User: The target is outer membrane protein assembly factor BamE from Psychrobacter arcticus.

Target sequence: SVYKIDLPQGTPITQTQAQKLQVGMNQNQVLYILGSPAIRDTLEPNRWDYIYDYQAGTEARRKGIADVKNASQHLKVYFDNNGIVTGIQGLESLPK

Starting antibody Fv: VH: QITLKESGPTLVKPTQTLTLTCTVSGFSLTDYAVHWIRQPPGKALEWLGVITDFDYKRYNAAFMSRLTITKDNSKNQVVLTMNNMDPVDTATYYCARSSPRNNYLEYWGQGTLVTVSS VL: DIQMTQSPSSLSASVGDRVTITCKASQDIDNFLAWYQQKPGKAPKLLIYDADTRATGVPDRFSGSGYGTDFTFTISSLQPEDIATYFCQQYFELPLTFGQGTKLEIK

Structure prediction before any mutation:
């Protein structure tokens, strides 16, 4: 069967907001800049995902953000084991 | 034009402290991170550490007991200090700039060879 | 630390040949992978970042691909000025780590 999951709603993260992120910031600084991530996957504790226009479908997507496909705007923020930003991907997918 | 240039002694005796200065031009140290990397002769590059535009620092654990990176934004200088030099530390030392959001190294200095011997 | 294993360690090819170099990460690094060219006596030069994106000014003959642990760097038509050592680098986490390099020579 097909699962329906919550689509992230609200104001999308912009490129201008994401450009304030830097390697070396802690999680509280990221929360201050971007707010809470749309999905916090406990199997991916070192990655926060900010998704807009997310489409969901299969049980694989229910399991975690690593299996999410079809998102048109998707910012990934990676942390080390101490909660320090090590990099980001997907900035270009965000609205300007 | 973006440039980085390493300067300092080319010969250091064992146990002495190495101090290298990276002088940057064409960008502000208040906007970009600078890394130090070394390359022993004929060997792979080794990352030493980074200092970011907002003064976050991280050092490679293998060196962190004897390594310090500092900077002076007004002089456009990033300084590497490495204590207790040993002949195995002989290498070409580079400084390099990365973007604020990811640690690939966009611009490199020409490098300076530091030889550690008696 | 993430180990980067690069192959082959050396390669000899003719002008015009297609050259392929691979890099394997000891763990999933997403696309946080860069490729560098280092000519003898010179600093490395960034060619590719995010696994497949050419840096500004890099000729179209250089390309990269891959995701996760397996990455490929390709020179579509080898030129005489491409004699160099090529390195991969992961930036998924600190410390940054580099492959041992592939020394490319022209036959």
């Amino acid at each position: 069967s097909v699962y329906k999951i919550d689509l992230p709603q609200g104001t999308p993260i912009t490129q201008t907001q994401a450009q304030k992120l830097q390697v070396g910031m802690n999680q509280n600084q990221v929360l201050y800049i971007l707010g809470s991530p749309a999905i916090r996957d406990t199997l991916e504790p070192n990655r926060w995902d900010y998704i807009y226009d997310y489409q969901a479908g299969t049980e694989a997507r229910r399991k975690g953000i690593a299996d999410v496909k079809n998102a048109s705007q998707h910012l990934k923020v990676y942390f080390d084991n101490n909660g320090i930003v090590t990099g980001i991907q997907g900035l270009e997918s965000l609205p300007k | 034009q973006i440039t980085l240039k390493e300067s300092g002694p080319t010969l250091v005796k064992p146990t002495q402290t190495l101090t290298l200065t990276c002088t940057v031009s064409g960008f502000s140290l208040t906007d970009y991170a600078v890394h130090w990397i070394r390359q022993p002769p004929g060997k792979a590059l080794e990352w030493l550490g980074v200092i970011t535009d907002f003064d976050y620092k991280r050092y490679n654990a293998a060196f962190m007991s004897r390594l310090t990176i500092t900077k002076d934004n007004s002089k456009n200088q990033v300084v590497l200090t490495m204590n207790n030099m040993d002949p195995v530390d002989t290498a070409t030392y580079y400084c390099a700039r990365s973007s604020p959001r990811n640690n690939y190294l966009e611009y490199w200095g020409q490098g300076t060879l530091v030889t550690v011997s008696s | 630390d993430i180990q980067m294993t690069q192959s082959p360690s050396s390669l000899s090819a003719s002008v015009g040949d297609r050259v392929t170099i691979t890099c394997k990460a000891s763990q999933d690094i997403d696309n946080f992978l860069a490729w560098y060219q280092q000519k003898p006596g010179k600093a490395p030069k960034l060619l590719i970042y995010d696994a497949d994106t050419r840096a500004t000014g890099v000729p179209d003959r250089f390309s990269g691909s891959g995701y996760g642990t397996d990455f490929t760097f390709t020179i579509s038509s080898l030129q005489p000025e491409d004699i160099a050592t090529y390195f991969c680098q992961q930036y998924f986490e600190l410390p940054l780590t580099f492959g041992q390099g592939t020394k490319l020579e022209i036959k």

Expert: All structures and binding effects described here are computational estimates that have not been tested in the laboratory.

User: Numbering each chain sequentially, what does R to I at VH position 101 do?

Expert: R101, in CDR-H3, rests against target Q19 and I88 and hydrogen-bonds to both backbones. Predicted binding is weaker with the mutation, so the parent sequence stays. Isoleucine touches target L21 and I88 but makes neither bond, and VH P100 loses its backbone bond to target V23. Hydrophobic contact apparently cannot replace these anchors.

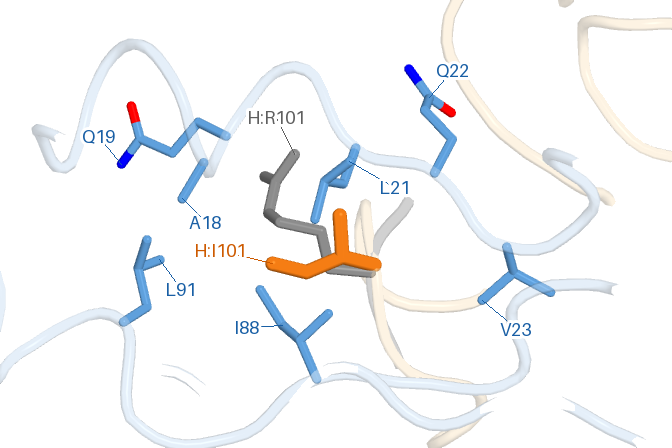
R to I at VH position 101, with the old side chain gray, the new one orange and target residues, including Q19, L21 and I88, blue. These views use one predicted model apiece and draw its polar contacts as dashes; the description keeps to bonds found in a majority of the models.

User: And P to R at VH position 100?

Expert: P100 touches target Q22 and shares that backbone bond with V23. This variant scores above the parent sequence and replaces it. Arginine makes the same contacts, so they leave the gain unexplained; relief from proline's backbone constraint is one possibility.

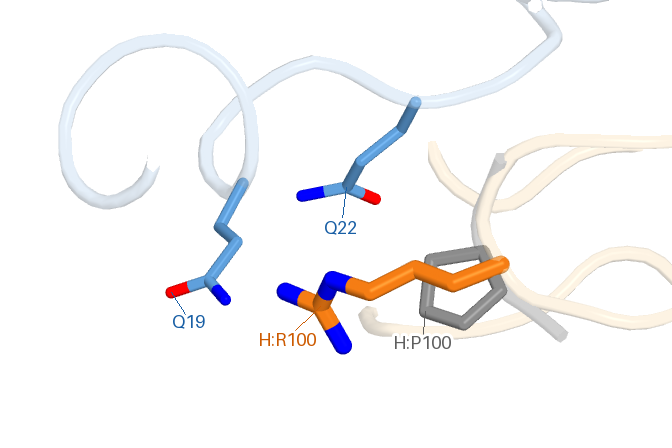
P to R at VH position 100, with target Q19 and Q22.

User: What about N to T at VH position 103?

Expert: N103, also in CDR-H3, contacts target V23 and hydrogen-bonds to the T86 backbone. The variant underperforms badly in silico and is dropped. Its placement is too uncertain to assign contacts, though threonine may be too short or branch too near the backbone.

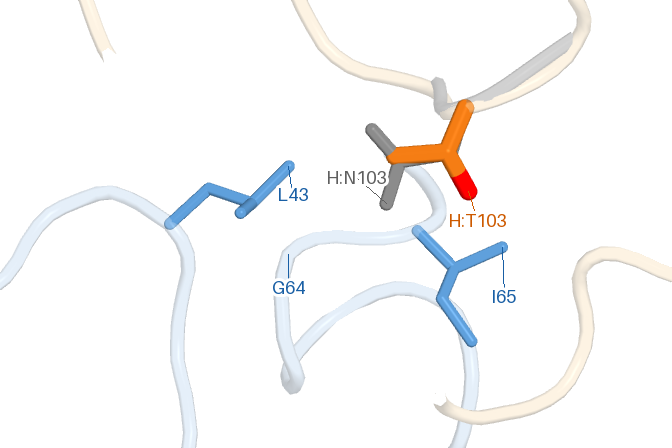
N to T at VH position 103, the old binder overlaid on the new pose, with target L43, G64 and I65.

User: And N to D at VH position 102?

Expert: N102 hydrogen-bonds to the backbone of target I88. Predicted binding is far weaker, so asparagine stays. No reliable pose emerges, but aspartate lacks the amide hydrogen-bond donor that this position may need.

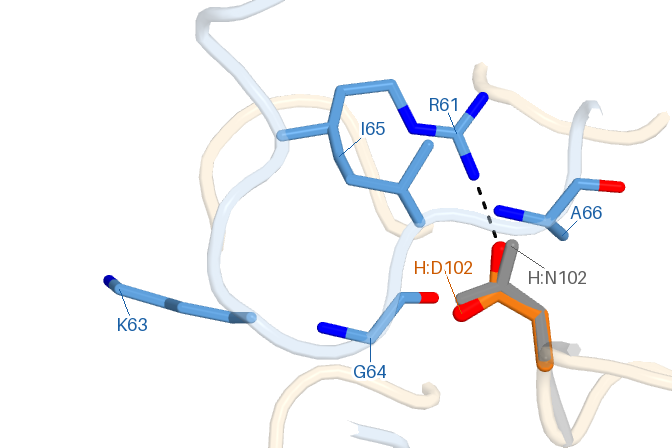
N to D at VH position 102, the old binder overlaid on the new pose, with target R61, K63 and I65.

User: How does D to F at VL position 50 fare?

Expert: D50, in CDR-L2, only grazes target Q89. The variant scores below the parent sequence and is set aside. Phenylalanine lies against Q89, whose amide probably prefers a polar partner.

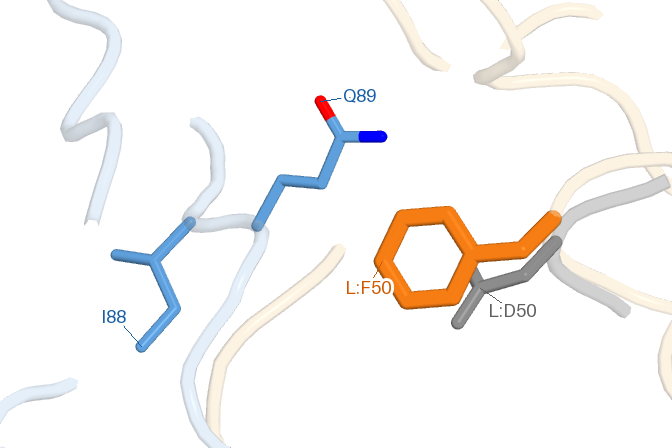
D to F at VL position 50, with target I88 and Q89.

User: What about D to T at VH position 31?

Expert: D31, in CDR-H1, has marginal contact with target Q22. Predicted binding is essentially unchanged, and aspartate stays. Threonine touches Q22 just as lightly, suggesting a peripheral position.

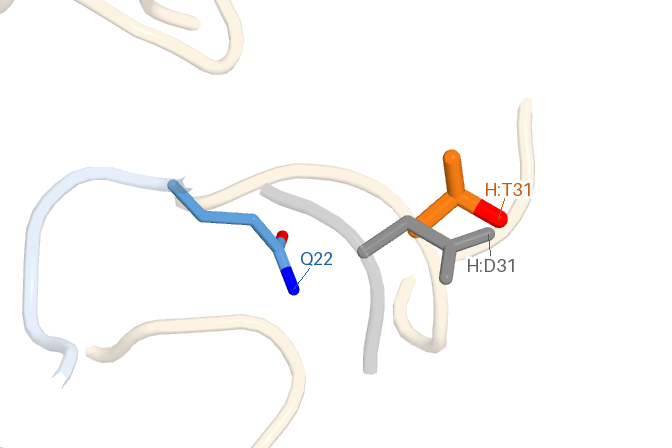
D to T at VH position 31, with target Q22.

User: And N to L at VH position 103?

Expert: N103 touches target V23 and bonds to the T86 backbone. The leucine variant outperforms in silico and becomes the parent sequence. It gives up the hydrogen bond but packs against both V23 and T86, while VH Y56 gains contact with target N82. This patch seems to suit a nonpolar side chain with asparagine's reach, which threonine lacks.

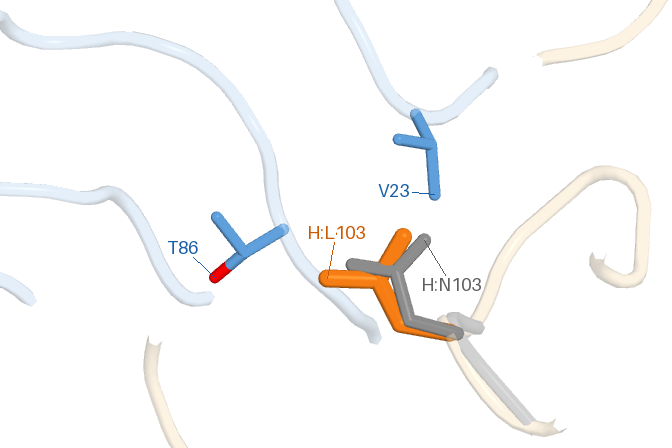
N to L at VH position 103, with target V23 and T86.

User: What does R to L at VH position 101 do?

Expert: R101 contacts target Q19, L21 and I88, bonding to the Q19 and I88 backbones. This variant is expected to be a weaker binder and is not kept. Leucine preserves the packing and the I88 bond but, like isoleucine, cannot donate a side-chain hydrogen bond to Q19. That shared loss is a likely cause.

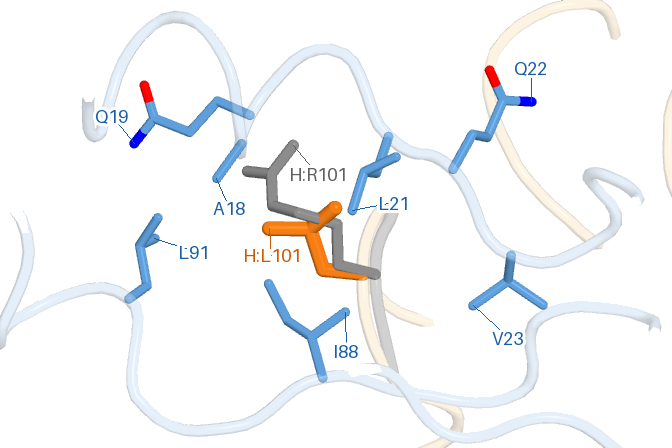
R to L at VH position 101, with target Q19, L21 and I88.

User: And D to L at VH position 31?

Expert: D31 skims target Q22. The variant scores about level with the parent sequence, which stays. Leucine also hardly reaches Q22, so it probably buries little of its hydrophobic surface.

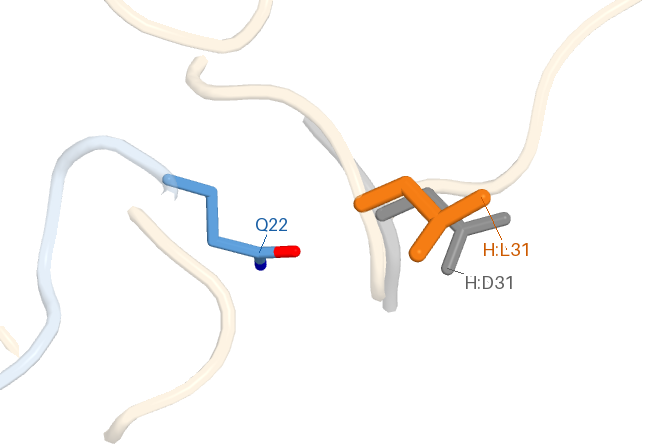
D to L at VH position 31, with target Q22.

User: What about F to M at VL position 92?

Expert: F92, in CDR-L3, leans on target Y78. Predicted binding hardly moves, and phenylalanine remains. Methionine covers Y78 too, suggesting that this contact does not require an aromatic ring.

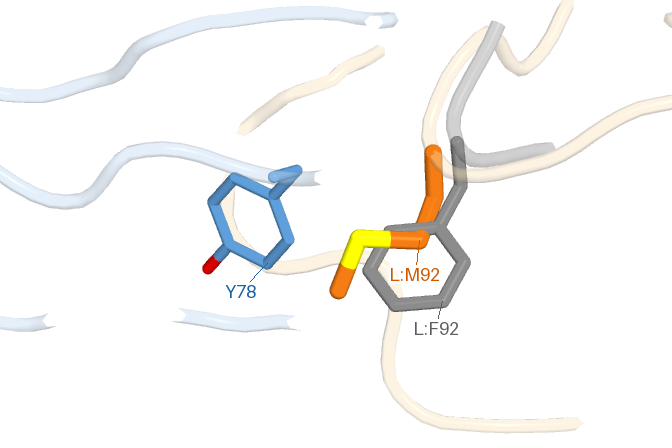
F to M at VL position 92, with target Y78.

User: How about R to K at VH position 100?

Expert: R100 lies against target Q22 and bonds backbone to backbone with V23. Lysine performs similarly in silico and is not adopted. It keeps both interactions, so arginine's guanidinium group appears dispensable.

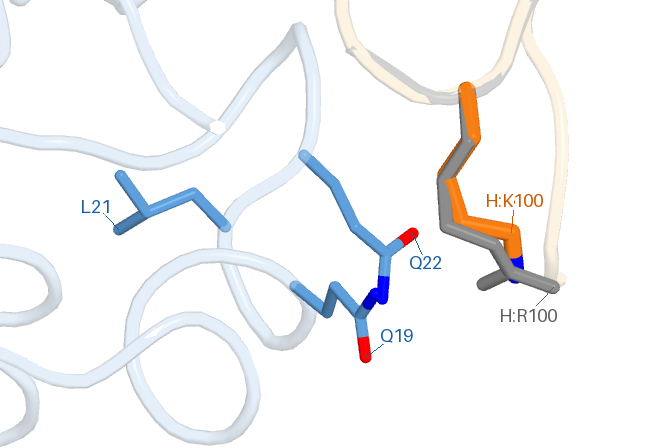
R to K at VH position 100, with target Q19, L21 and Q22.

User: And D to H at VH position 31?

Expert: D31 brushes target Q22. Predicted binding is about the same, leaving the parent sequence in place. Histidine engages Q22 no more than threonine or leucine does, consistent with a tolerant spot at the rim.

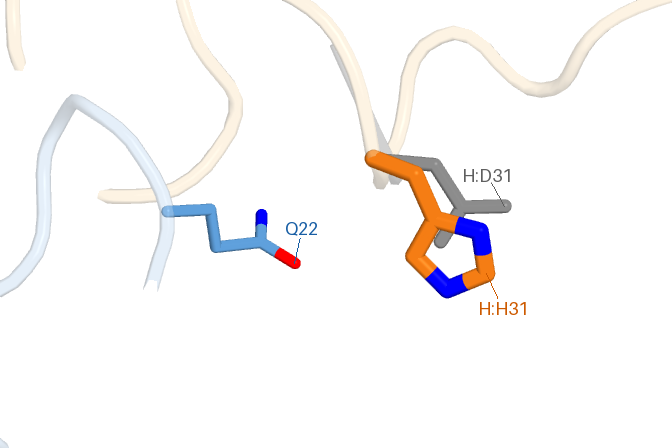
D to H at VH position 31, with target Q22.

User: What does R to W at VH position 58 do?

Expert: R58, in CDR-H2, forms a salt bridge with target D80. The variant is expected to bind comparably, so arginine stays. Tryptophan hydrogen-bonds to D80 and packs against target V23, D80 and I84, but VH Y56 loses its bonds to target D80 and N82. The gains and losses may cancel.

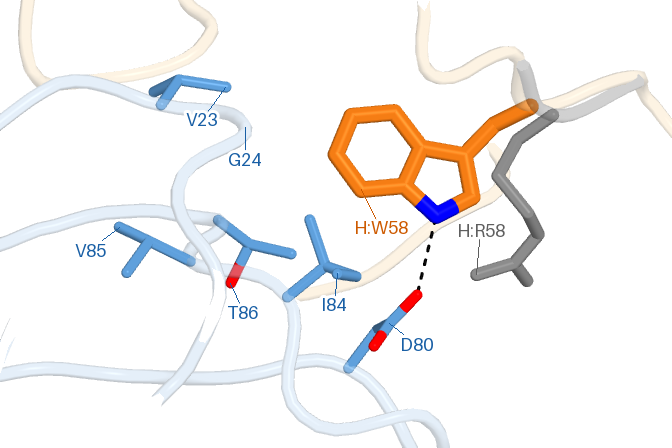
R to W at VH position 58, with target V23, D80 and I84.

User: And R to Y at VH position 101?

Expert: R101 spans target Q19, L21 and I88, with bonds to the Q19 and I88 backbones. Tyrosine scores about the same and is not carried forward. It retains both bonds and also reaches target L91. Set beside isoleucine and leucine, this suggests that a long hydrogen-bond donor matters more than charge.

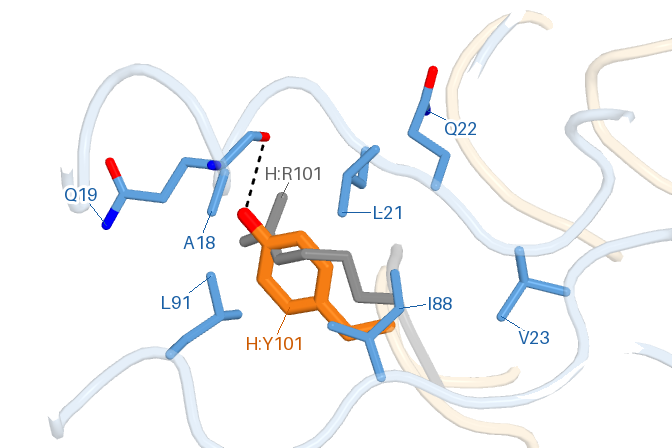
R to Y at VH position 101, with target Q19, L21, I88 and L91.

User: What about F to M at VL position 32?

Expert: F32, in CDR-L1, sits against target Y78 and Q89. Predicted binding is stronger, and the mutation joins the parent sequence. Methionine keeps both contacts, while VH R101 reaches target L91 and VH N102 gains a hydrogen bond to target Q89. The slimmer, flexible side chain may let CDR-H3 settle more closely.

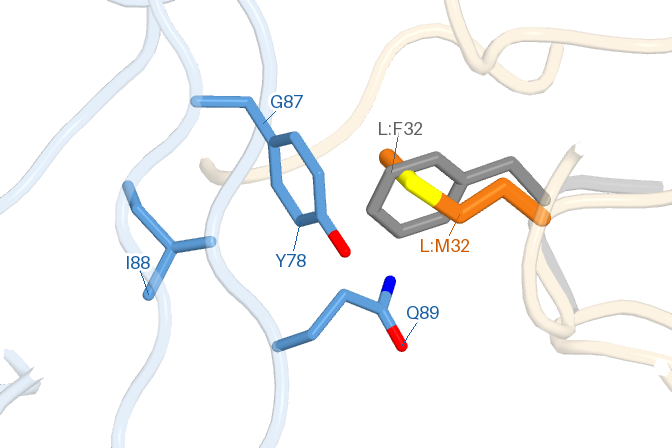
F to M at VL position 32, with target Y78 and Q89.

User: And F to Q at VH position 54?

Expert: F54, in CDR-H2, covers target loop residues Q22, G24 and M25. The variant roughly matches the parent sequence in silico and is not kept. Glutamine trades that packing for a hydrogen bond to target Q29, apparently an even exchange.

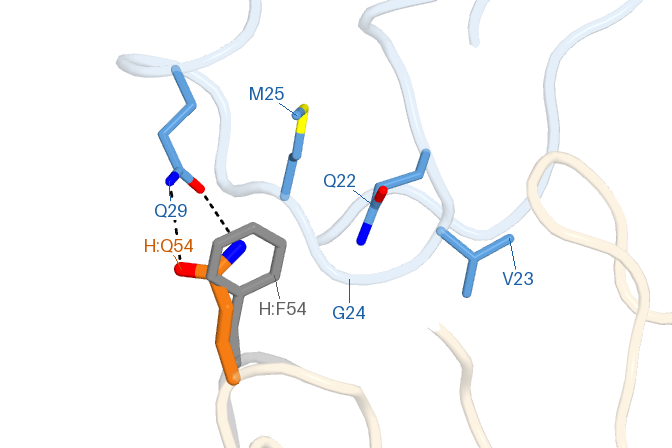
F to Q at VH position 54, with target Q22, G24, M25 and Q29.

User: How does R to H at VH position 100 fare?

Expert: R100 now both touches and hydrogen-bonds to target Q22, alongside its backbone bond to V23. Predicted binding is little changed, so arginine remains. Histidine reproduces all these interactions, supporting the idea that replacing proline matters more than adding charge.

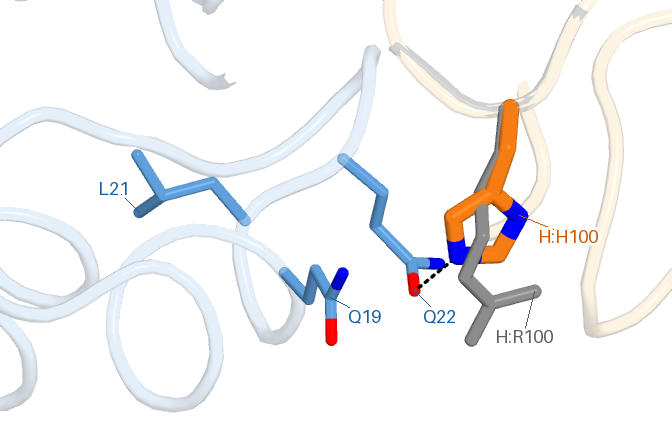
R to H at VH position 100, with target Q19, L21 and Q22.

User: What about Y to L at VH position 56?

Expert: Y56, in CDR-H2, contacts target D80, N82 and I84 and hydrogen-bonds to D80 and N82. The variant scores slightly below the parent sequence, which stays. Leucine holds only the I84 contact, so tyrosine's reach and hydroxyl probably contribute modestly.

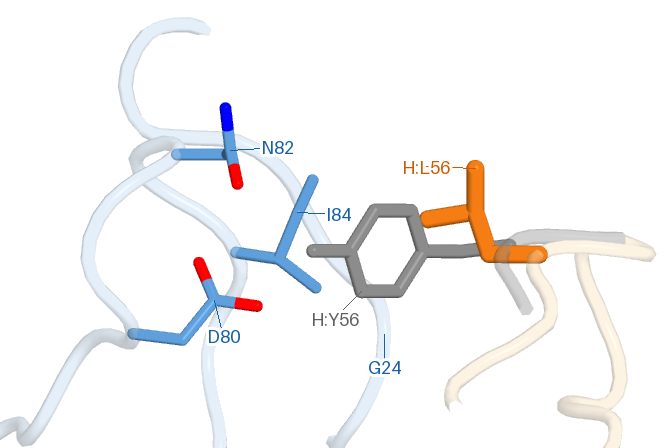
Y to L at VH position 56, with target D80, N82 and I84.

User: Which design ranks highest overall?

Expert: It combines P to R at VH position 100, N to L at VH position 103 and F to M at VL position 32, and scores far above the start.

Final sequence: VH: QITLKESGPTLVKPTQTLTLTCTVSGFSLTDYAVHWIRQPPGKALEWLGVITDFDYKRYNAAFMSRLTITKDNSKNQVVLTMNNMDPVDTATYYCARSSRRNLYLEYWGQGTLVTVSS VL: DIQMTQSPSSLSASVGDRVTITCKASQDIDNMLAWYQQKPGKAPKLLIYDADTRATGVPDRFSGSGYGTDFTFTISSLQPEDIATYFCQQYFELPLTFGQGTKLEIK

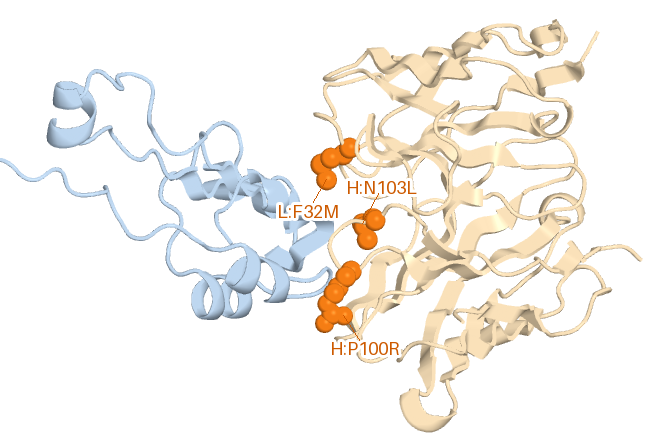
The final complex, with the target pale blue, the binder pale orange and side chains that differ from the start as orange spheres.

User: What does this target want from a binder?

Expert: The predictions favor a CDR-H3 that hydrogen-bonds to the target backbone at Q19, V23 and I88. In VH, that means R, K or H at 100, a long donor such as R or Y at 101, N at 102, and L at 103 against target V23 and T86. They also favor M at VL 32 against target Y78 and Q89 and, more mildly, Y at VH 56 beside target D80 and N82.

VH 31, 54 and 58 and VL 92 tolerate the replacements tried. The predictions argue most strongly against D at VH 102 and T at VH 103, and also against P at VH 100, purely aliphatic side chains at VH 101 and F at VL 50.